# Reading a Minibinder Against a Winged Helix Protein, One Variant at a Time

The target is a winged helix DNA-binding protein, and the binder is a 65-residue minibinder.

Target sequence: MSESHNDDVLWIMHMIMHRYRAKQFELLRDGNYDITHMEAKVLSYLGRYPGAVQGDLSRFMERDKAQLARLIKGLRDKSLLTSDPDAVDRRIMRLTLTEAGREVKKIMHLQGQELKKVAIEGLSEEEHQQLLSLVRRVYDNFEQQ

Starting binder sequence, the first template: GLTQEQFQERFRRKKEALLAGARRVGPEAEREARALIAKARDEDEYEELLYTPEGTRLYERAYFN

A model of the two together, with the target as the first chain:
Amino acid sequence: MSESHNDDVLWIMHMIMHRYRAKQFELLRDGNYDITHMEAKVLSYLGRYPGAVQGDLSRFMERDKAQLARLIKGLRDKSLLTSDPDAVDRRIMRLTLTEAGREVKKIMHLQGQELKKVAIEGLSEEEHQQLLSLVRRVYDNFEQQ
Amino acid sequence: GLTQEQFQERFRRKKEALLAGARRVGPEAEREARALIAKARDEDEYEELLYTPEGTRLYERAYFN
């Protein structure tokens, strides 16, 4: 009966991330852009790496080609990205945000900054720094594997 | 990276984990999990359903009971 994970830091961190993602999905559903969370991740990536090819995006998204093709088609149908031939090798199709796509990404960035504020609401500056330090130590233990 | 088979196996394991957790909660939670799983053709659709208010409540019950 005692399956409680209240004392398990890693389990709690897992559930915190679930709730954070759920809030991100809520903000997208409530917005005027009618995009999925995975579509939002594609827009974010292309904002950082304009002209990426599908292979680069596939590795980042951890999705197979068919799943990624559906995401790209959805964003193209919404006029949020385009594909254009590479200037040197025209067999390579590169993905870039449209002006509308860049605007959506800008709004998503602002929403993300607000979520960060919500996440630490009610913590003193000292409490925030203590949390950051402790979580960083946990993170570092996995990096030195 | 991953092959199509490896992606499908990852998706299958996620569904199995949710169902196993829901079974530990009870038959109503199991019914909810089966309904959610049945709606999802792929991992992206599964995540969209899982991160709704209903999906989040089910997920938390399945893992925090």
């Amino acid at each position: 009966m005692s399956e409680s994970h209240n004392d398990d830091v890693l389990w709690i961190m897992h559930m915190i991330m679930h709730r954070y993602r759920a809030k991100q999905f809520e903000l997208l559903r409530d917005g005027n852009y009618d995009i999925t969370h995975m579509e939002a991740k594609v827009l974010s990536y292309l904002g950082r790496y304009p002209g990426a090819v599908q292979g680069d995006l596939s590795r980042f998204m951890e999705r197979d080609k068919a799943q990624l093709a559906r995401l790209i088609k959805g964003l193209r149908d919404k006029s949020l990205l385009t594909s254009d031939p590479d200037a040197v090798d025209r067999r390579i199709m590169r993905l870039t945000l449209t002006e509308a796509g860049r605007e959506v990404k800008k709004i998503m960035h602002l929403q993300g900054q607000e979520l960060k504020k919500v996440a630490i609401e009610g913590l003193s500056e000292e409490e925030h720094q203590q949390l950051l330090s402790l979580v960083r130590r946990v993170y570092d233990n996995f990096e030195q594997q | 990276g991953l092959t199509q088979e490896q992606f499908q196996e990852r998706f299958r394991r996620k569904k199995e984990a949710l169902l196993a957790g829901a079974r530990r909660v009870g038959p109503e939670a199991e019914r909810e999990a089966r309904a959610l799983i049945a709606k999802a053709r792929d991992e992206d659709e599964y995540e969209e359903l899982l991160y709704t208010p209903e999906g989040t409540r089910l997920y938390e019950r399945a893992y925090f009971n």

Nothing described here was made or tested in a lab: the structures are computed models, and every binding outcome is a prediction.

1. Q: Do the substitutions E47D and E48D improve binding, or are they a liability?

A: They're a predicted liability, and the template stays as it was. Both positions sit on the binder's helix 3. In the template, E47 forms a salt bridge with target R63, and D47 keeps it while also touching M38. E48 packs against target F25 and T36 and hydrogen-bonds to the backbone of H37. D48 loses F25, and its hydrogen bond moves to the backbone of M38. Aspartate is one carbon shorter than glutamate, so reduced reach toward F25 may be the cost, though the pair can't be separated.

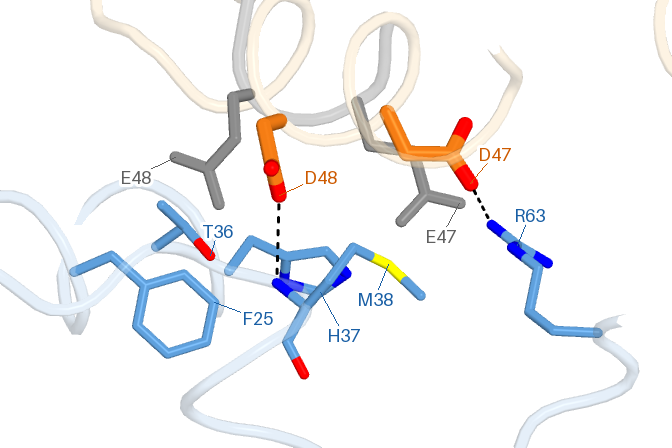
E47D and E48D beside target residues F25, T36, H37, M38 and R63, with the old side chains in gray, the new ones in orange and the target in blue. Throughout, dashed lines are the polar contacts of just the one model drawn; only those that persist from model to model count as bonds in the text.

2. Q: What is the expected binding outcome of Y51H relative to the template?

A: Likely improved, so Y51H joins the template. Y51, on helix 3, packs against target H18, R21, A22 and F25 without hydrogen-bonding to any of them. H51 still packs against all four and adds hydrogen bonds to H18 and R21. Histidine is aromatic, like tyrosine, but smaller and differently polar; the likely gain is hydrogen bonding without giving up the packing.

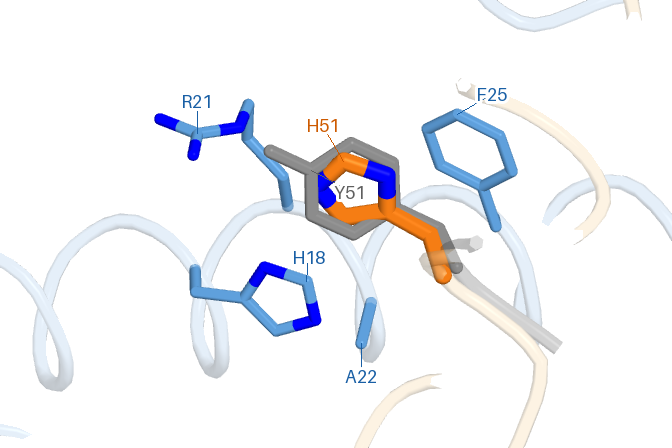
Y51H beside target residues H18, R21, A22 and F25.

3. Q: How would binding shift if the binder took on E60M?

A: It would probably weaken by a large margin, so E60 stays. This helix 4 residue packs against target M15 and forms a salt bridge with R19. M60 actually touches more of the target, reaching M15, H18 and R19, but it carries no charge. Losing the ionic partner of R19 is the likeliest reason. The binder's Y63 also loses its backbone hydrogen bond to W11 in this model.

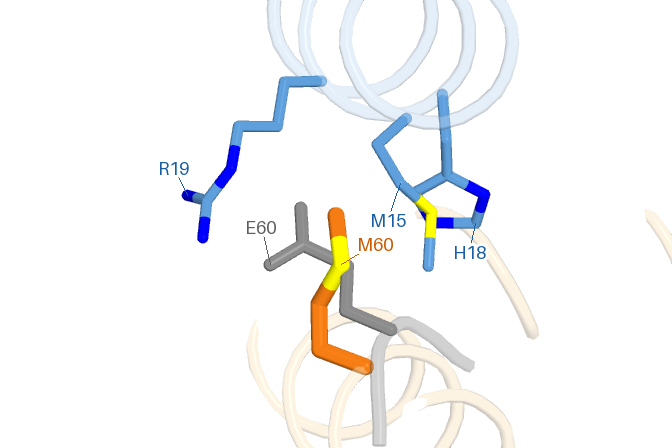
E60M beside target residues M15, H18 and R19.

4. Q: For a short report, what is the expected effect of F7S plus L50Q on binding?

A: Expected to have almost no effect, and the template is unchanged. F7, on helix 1, lies across a polar stretch of the target: E62, R63 and D64. S7 keeps only D64, but hydrogen-bonds to it. On helix 3, L50 packs against target H18 and hydrogen-bonds to it through its backbone; Q50 keeps only the backbone bond. One possible reading is that serine's new hydrogen bond offsets lost packing, but the two substitutions could also be pulling in opposite directions.

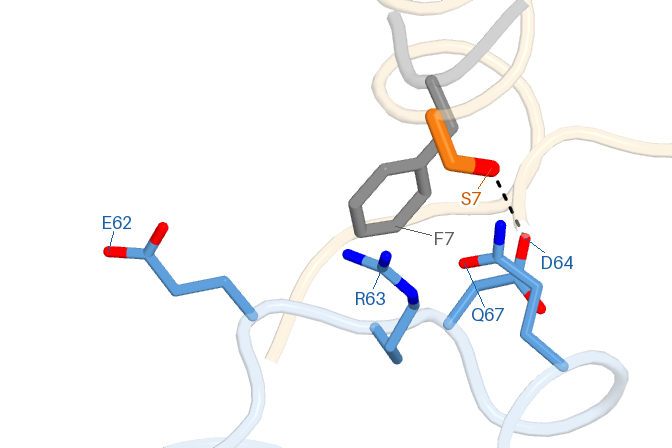
F7S beside target residues E62, R63, D64 and Q67.

5. Q: Do Q4K and H51R, taken together, improve binding, or are they a liability?

A: Together they're a predicted liability, and a large one; neither is carried forward. Q4, on helix 1, makes only marginal contact with target D64. H51 is the histidine that hydrogen-bonds to H18 and R21 and packs against A22 and F25. The model finds no reliable placement for the variant, so its new contacts can't be read. A plausible problem is that R51 puts a positive charge near the target's own R21, but the pair leaves that unproven.

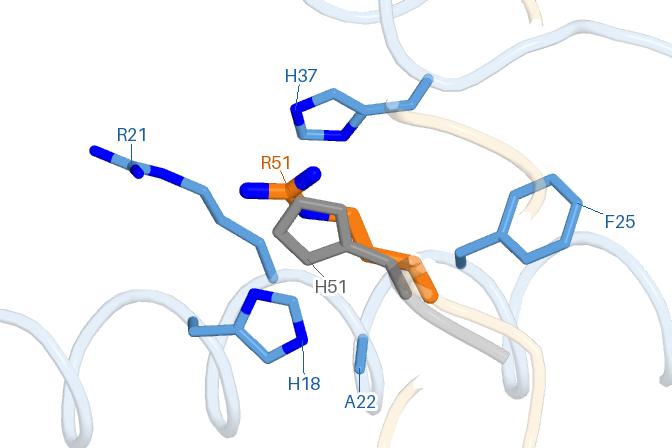
H51R beside target residues H18, R21, A22, F25 and H37.

6. Q: What is the expected binding outcome of Q4R, E60M and F64Q relative to the template?

A: Likely impaired, so the template stands. On helix 1, R4 gains a salt bridge with target D64, a sensible match of charges. On helix 4, M60 again packs against M15, H18 and R19 without the salt bridge to R19. At the end of that helix, F64 gives up its packing on target E3 and H5, and Q64 touches W11 instead. The missing charge at position 60 is again a likely contributor, though three substitutions share the result.

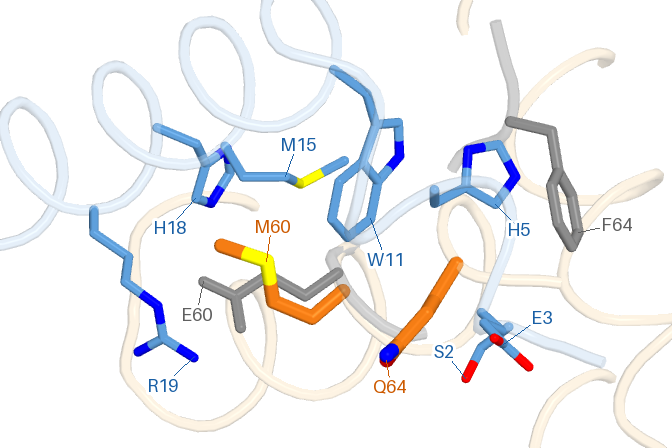
E60M and F64Q beside target residues S2, E3, H5, W11, M15, H18 and R19.

7. Q: How would binding shift if the binder took on L2I, D44L and E48K?

A: It would probably strengthen, and all three enter the template. In the loop before helix 1, L2 makes only a marginal contact with target D64, and I2 has no steady one. On helix 3, D44 trades its salt bridge with R63 for L44, which packs against M38, Q67 and L71. K48 keeps E48's packing on F25 and T36 but loses the hydrogen bond to the backbone of H37. Leucine's fit with the nonpolar M38 and L71 is a reasonable explanation, but no variant isolates it.

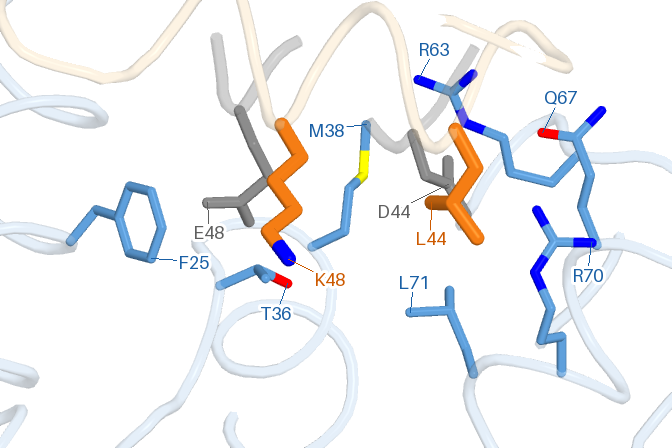
D44L and E48K beside target residues F25, T36, M38, R63, Q67, R70 and L71.

8. Q: For a short report, what is the expected effect of R24D, E43D and L50I on binding?

A: Expected to diminish binding greatly, so none is kept. R24, on helix 1, has no steady contact, while D24 hydrogen-bonds to target S2. On helix 3, D43 keeps E43's salt bridge with R63 but loses its packing there, and I50 repeats L50's contacts with H18. Nearby, the binder's F7 lets go of E62 and D64. The shorter acid at position 43 may grip R63 less fully, but the trio can't be untangled.

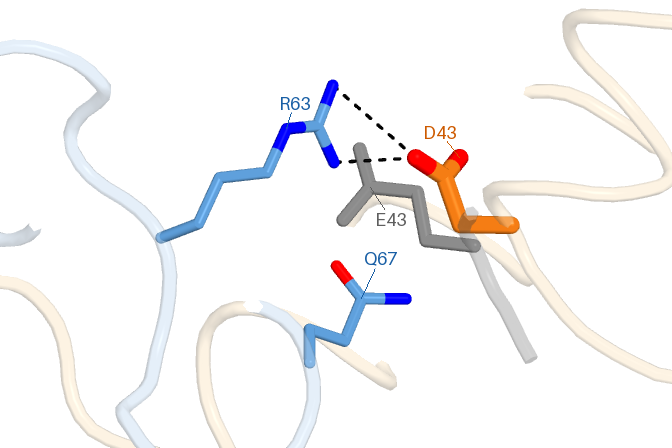
E43D beside target residues R63 and Q67.

9. Q: Does E45P improve binding, or is it a liability?

A: It's a predicted liability, and a severe one; E45 stays. The residue sits on helix 3 and only grazes target R70, so little direct contact is at stake. The variant has no dependable modelled pose. The likely trouble is within the binder: proline lacks the backbone N-H that helices use, and this helix carries much of the interface.

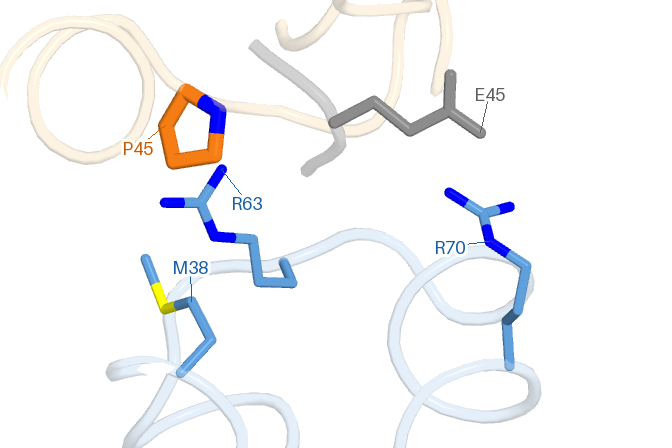
E45P laid onto the earlier design's pose, beside target residues M38, R63 and R70.

10. Q: What is the expected binding outcome of E47L relative to the template?

A: Likely impaired, and heavily, so E47 is retained. In the current template this helix 3 residue packs against target M38, and its salt bridge with R63 no longer appears. Leucine ought to suit a methionine neighbor, so the contacts don't explain the result. The model offers no trustworthy placement for L47 either. Losing a negative charge in R63's neighborhood is a possible factor, no more.

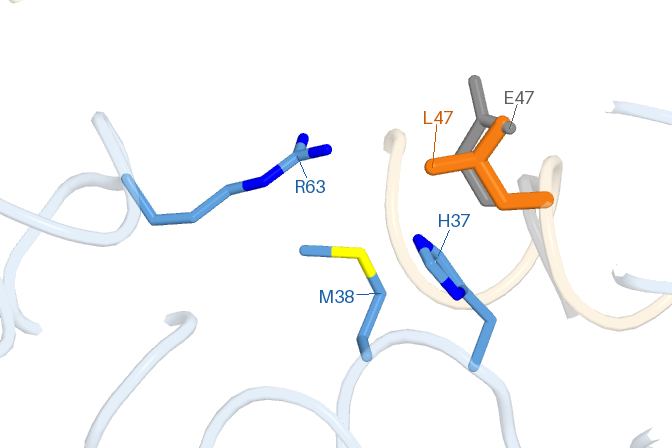
E47L beside target residues H37, M38 and R63.

11. Q: How would binding shift if the binder took on D42N and Y63F?

A: It would probably weaken sharply, and the template is untouched. D42, in the loop before helix 3, packs against target Q67 and forms a salt bridge with R70. Y63, on helix 4, packs against W11, H14 and M15. Asparagine is nearly the same size as aspartate but neutral, so the loss of charge opposite R70 is a fair suspect. Y63F removes only a hydroxyl, yet its share is unknown, and the variant's pose is too uncertain to help.

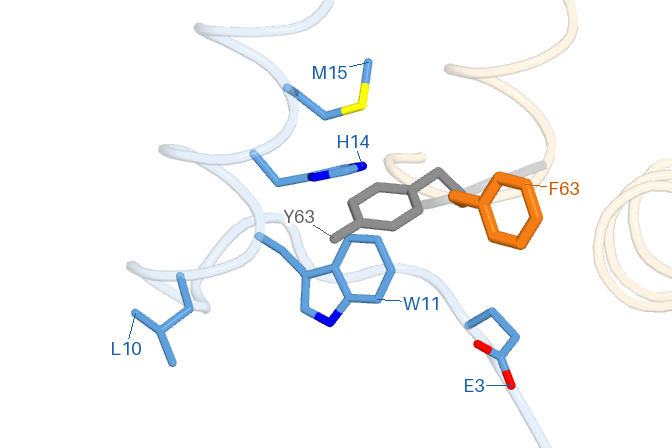
Y63F beside target residues E3, L10, W11, H14 and M15.

12. Q: For a short report, what is the expected effect of F7T plus R10M on binding?

A: Expected to enhance binding, so both join the template. On helix 1, F7 packs against target E62, R63 and D64; T7 hydrogen-bonds to D64 and packs against Q67. R10 hydrogen-bonds to the backbone of E62 but sits near R63, another positive charge. M10 makes no steady contact at all. Relief from that like-charge pairing is a plausible source of the gain, shared to an unknown degree with F7T. The binder's I2 now packs against E62 and R63.

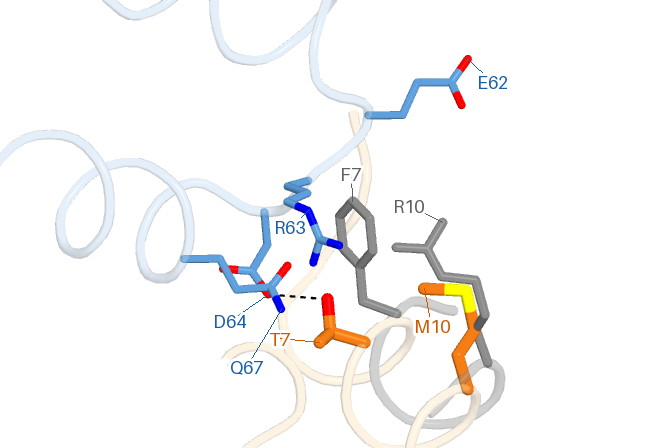
F7T and R10M beside target residues E62, R63, D64 and Q67.

13. Q: Does K48Y improve binding, or is it a liability?

A: It's a large predicted liability, and K48 stays. In the current template, this helix 3 lysine packs against target F25 and T36 and forms a salt bridge with D34. Y48 keeps the packing but not the salt bridge. Since tyrosine is uncharged, the lost attraction to D34 is the likely reason.

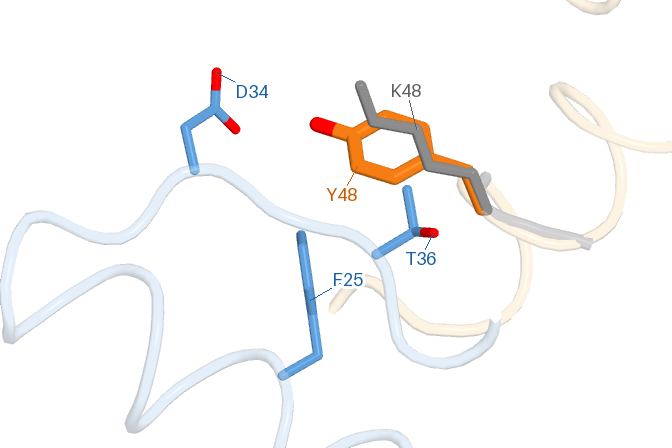
K48Y beside target residues F25, D34 and T36.

14. Q: What is the expected binding outcome of I2N, T3I and H51I relative to the template?

A: Likely far worse, so all three are dropped. In the loop before helix 1, I2 packs against target E62, R63 and D64, while N2 holds nothing steadily. T3 barely meets D64, and I3 packs against it. On helix 3, H51 hydrogen-bonds to H18 and packs against H18, R21, A22 and H37; I51 touches only A22 and F25. Isoleucine's side chain can't hydrogen-bond, which probably hurts at position 51, though the trio shares the blame.

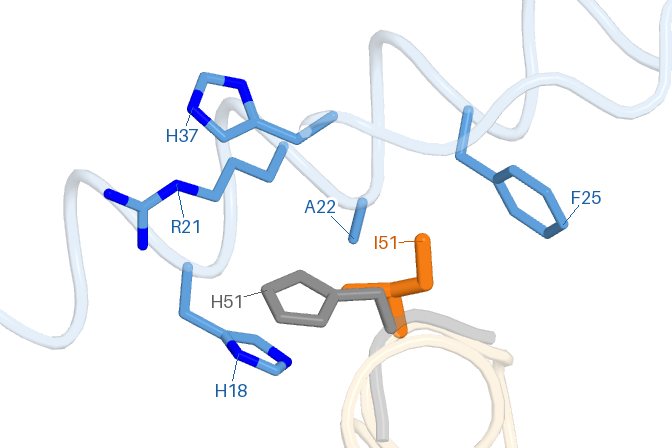
H51I beside target residues H18, R21, A22, F25 and H37.

15. Q: How would binding shift if the binder took on T52Q?

A: It would probably weaken a great deal, so T52 remains. This loop residue, just after helix 3, makes only slight contact with target F25 and R29. Q52 packs more firmly against F25, yet the prediction falls. The binder's distant I2 loses its packing on R63, but that hardly accounts for so large a drop. The contacts leave this one unexplained.

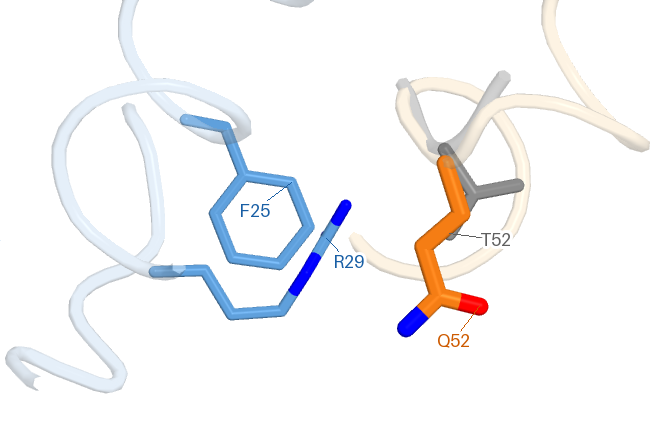
T52Q beside target residues F25 and R29.

16. Q: For a short report, what is the expected effect of A17S plus Y59F on binding?

A: Expected to diminish binding, so the template holds. A17, on helix 1, has no steady target contact, and neither does S17. On helix 4, Y59 packs against target H14, M15 and H18 and hydrogen-bonds to H14. F59 keeps all the packing and loses the hydrogen bond. That missing hydroxyl is the likelier cause, although A17S was not tried alone.

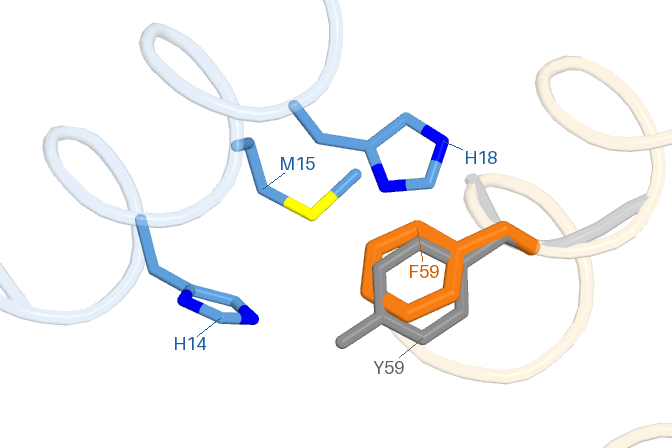
Y59F beside target residues H14, M15 and H18.

17. Q: Do T3R and E60Y together improve binding, or are they a liability?

A: They're a predicted liability, again a large one, and neither is kept. T3, in the loop before helix 1, barely reaches target D64. E60, on helix 4, packs against M15 and forms the salt bridge with R19. Tyrosine can't replace that negative charge, which is the probable weakness, but the pair is unresolved and the modelled pose is unreliable.

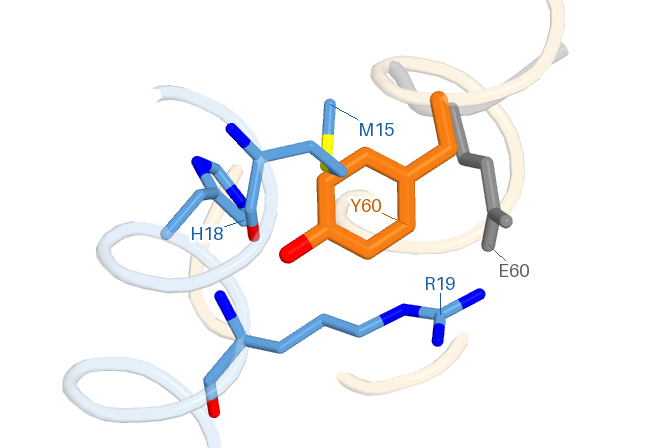
E60Y laid onto the earlier design's pose, beside target residues M15, H18 and R19.

The best design is therefore the template formed at F7T plus R10M, which also carries Y51H, L2I, D44L and E48K. It is predicted to bind far better than the starting design.

Final binder sequence: GITQEQTQEMFRRKKEALLAGARRVGPEAEREARALIAKARDELEYEKLLHTPEGTRLYERAYFN

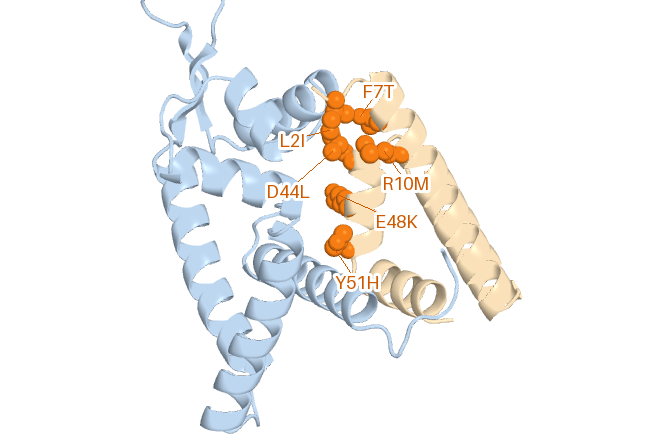
The whole final complex, with the target in pale blue, the binder in pale orange and the side chains that differ from the start as orange spheres.

What does this target want from a binder? The predictions favor matching its charges first. E60 facing R19 is the clearest case: methionine alone does badly there, and the combinations carrying methionine or tyrosine also fall. K48 facing D34 is better than tyrosine, and D42 facing R70 looks worth keeping, though its only test came paired with Y63F. Near R63, full-length glutamates at 43 and 47 are the safer choice, while a positive charge at position 10 seems best avoided.

Next comes polarity within the packing. Histidine at 51 beats tyrosine, and the combinations with arginine or isoleucine there do poorly. Y59 probably earns its place through its hydrogen bond to H14. Position 7 accepts a small polar residue beside D64, and leucine at 44 appears to suit the nonpolar surface around L71; both readings come from combined substitutions.

Finally, the predictions favor leaving helix 3 free of proline, and keeping T52 even though its contacts don't say why. More contact is not a reliable guide: M60 and Q52 both gain packing and are still predicted to bind much worse.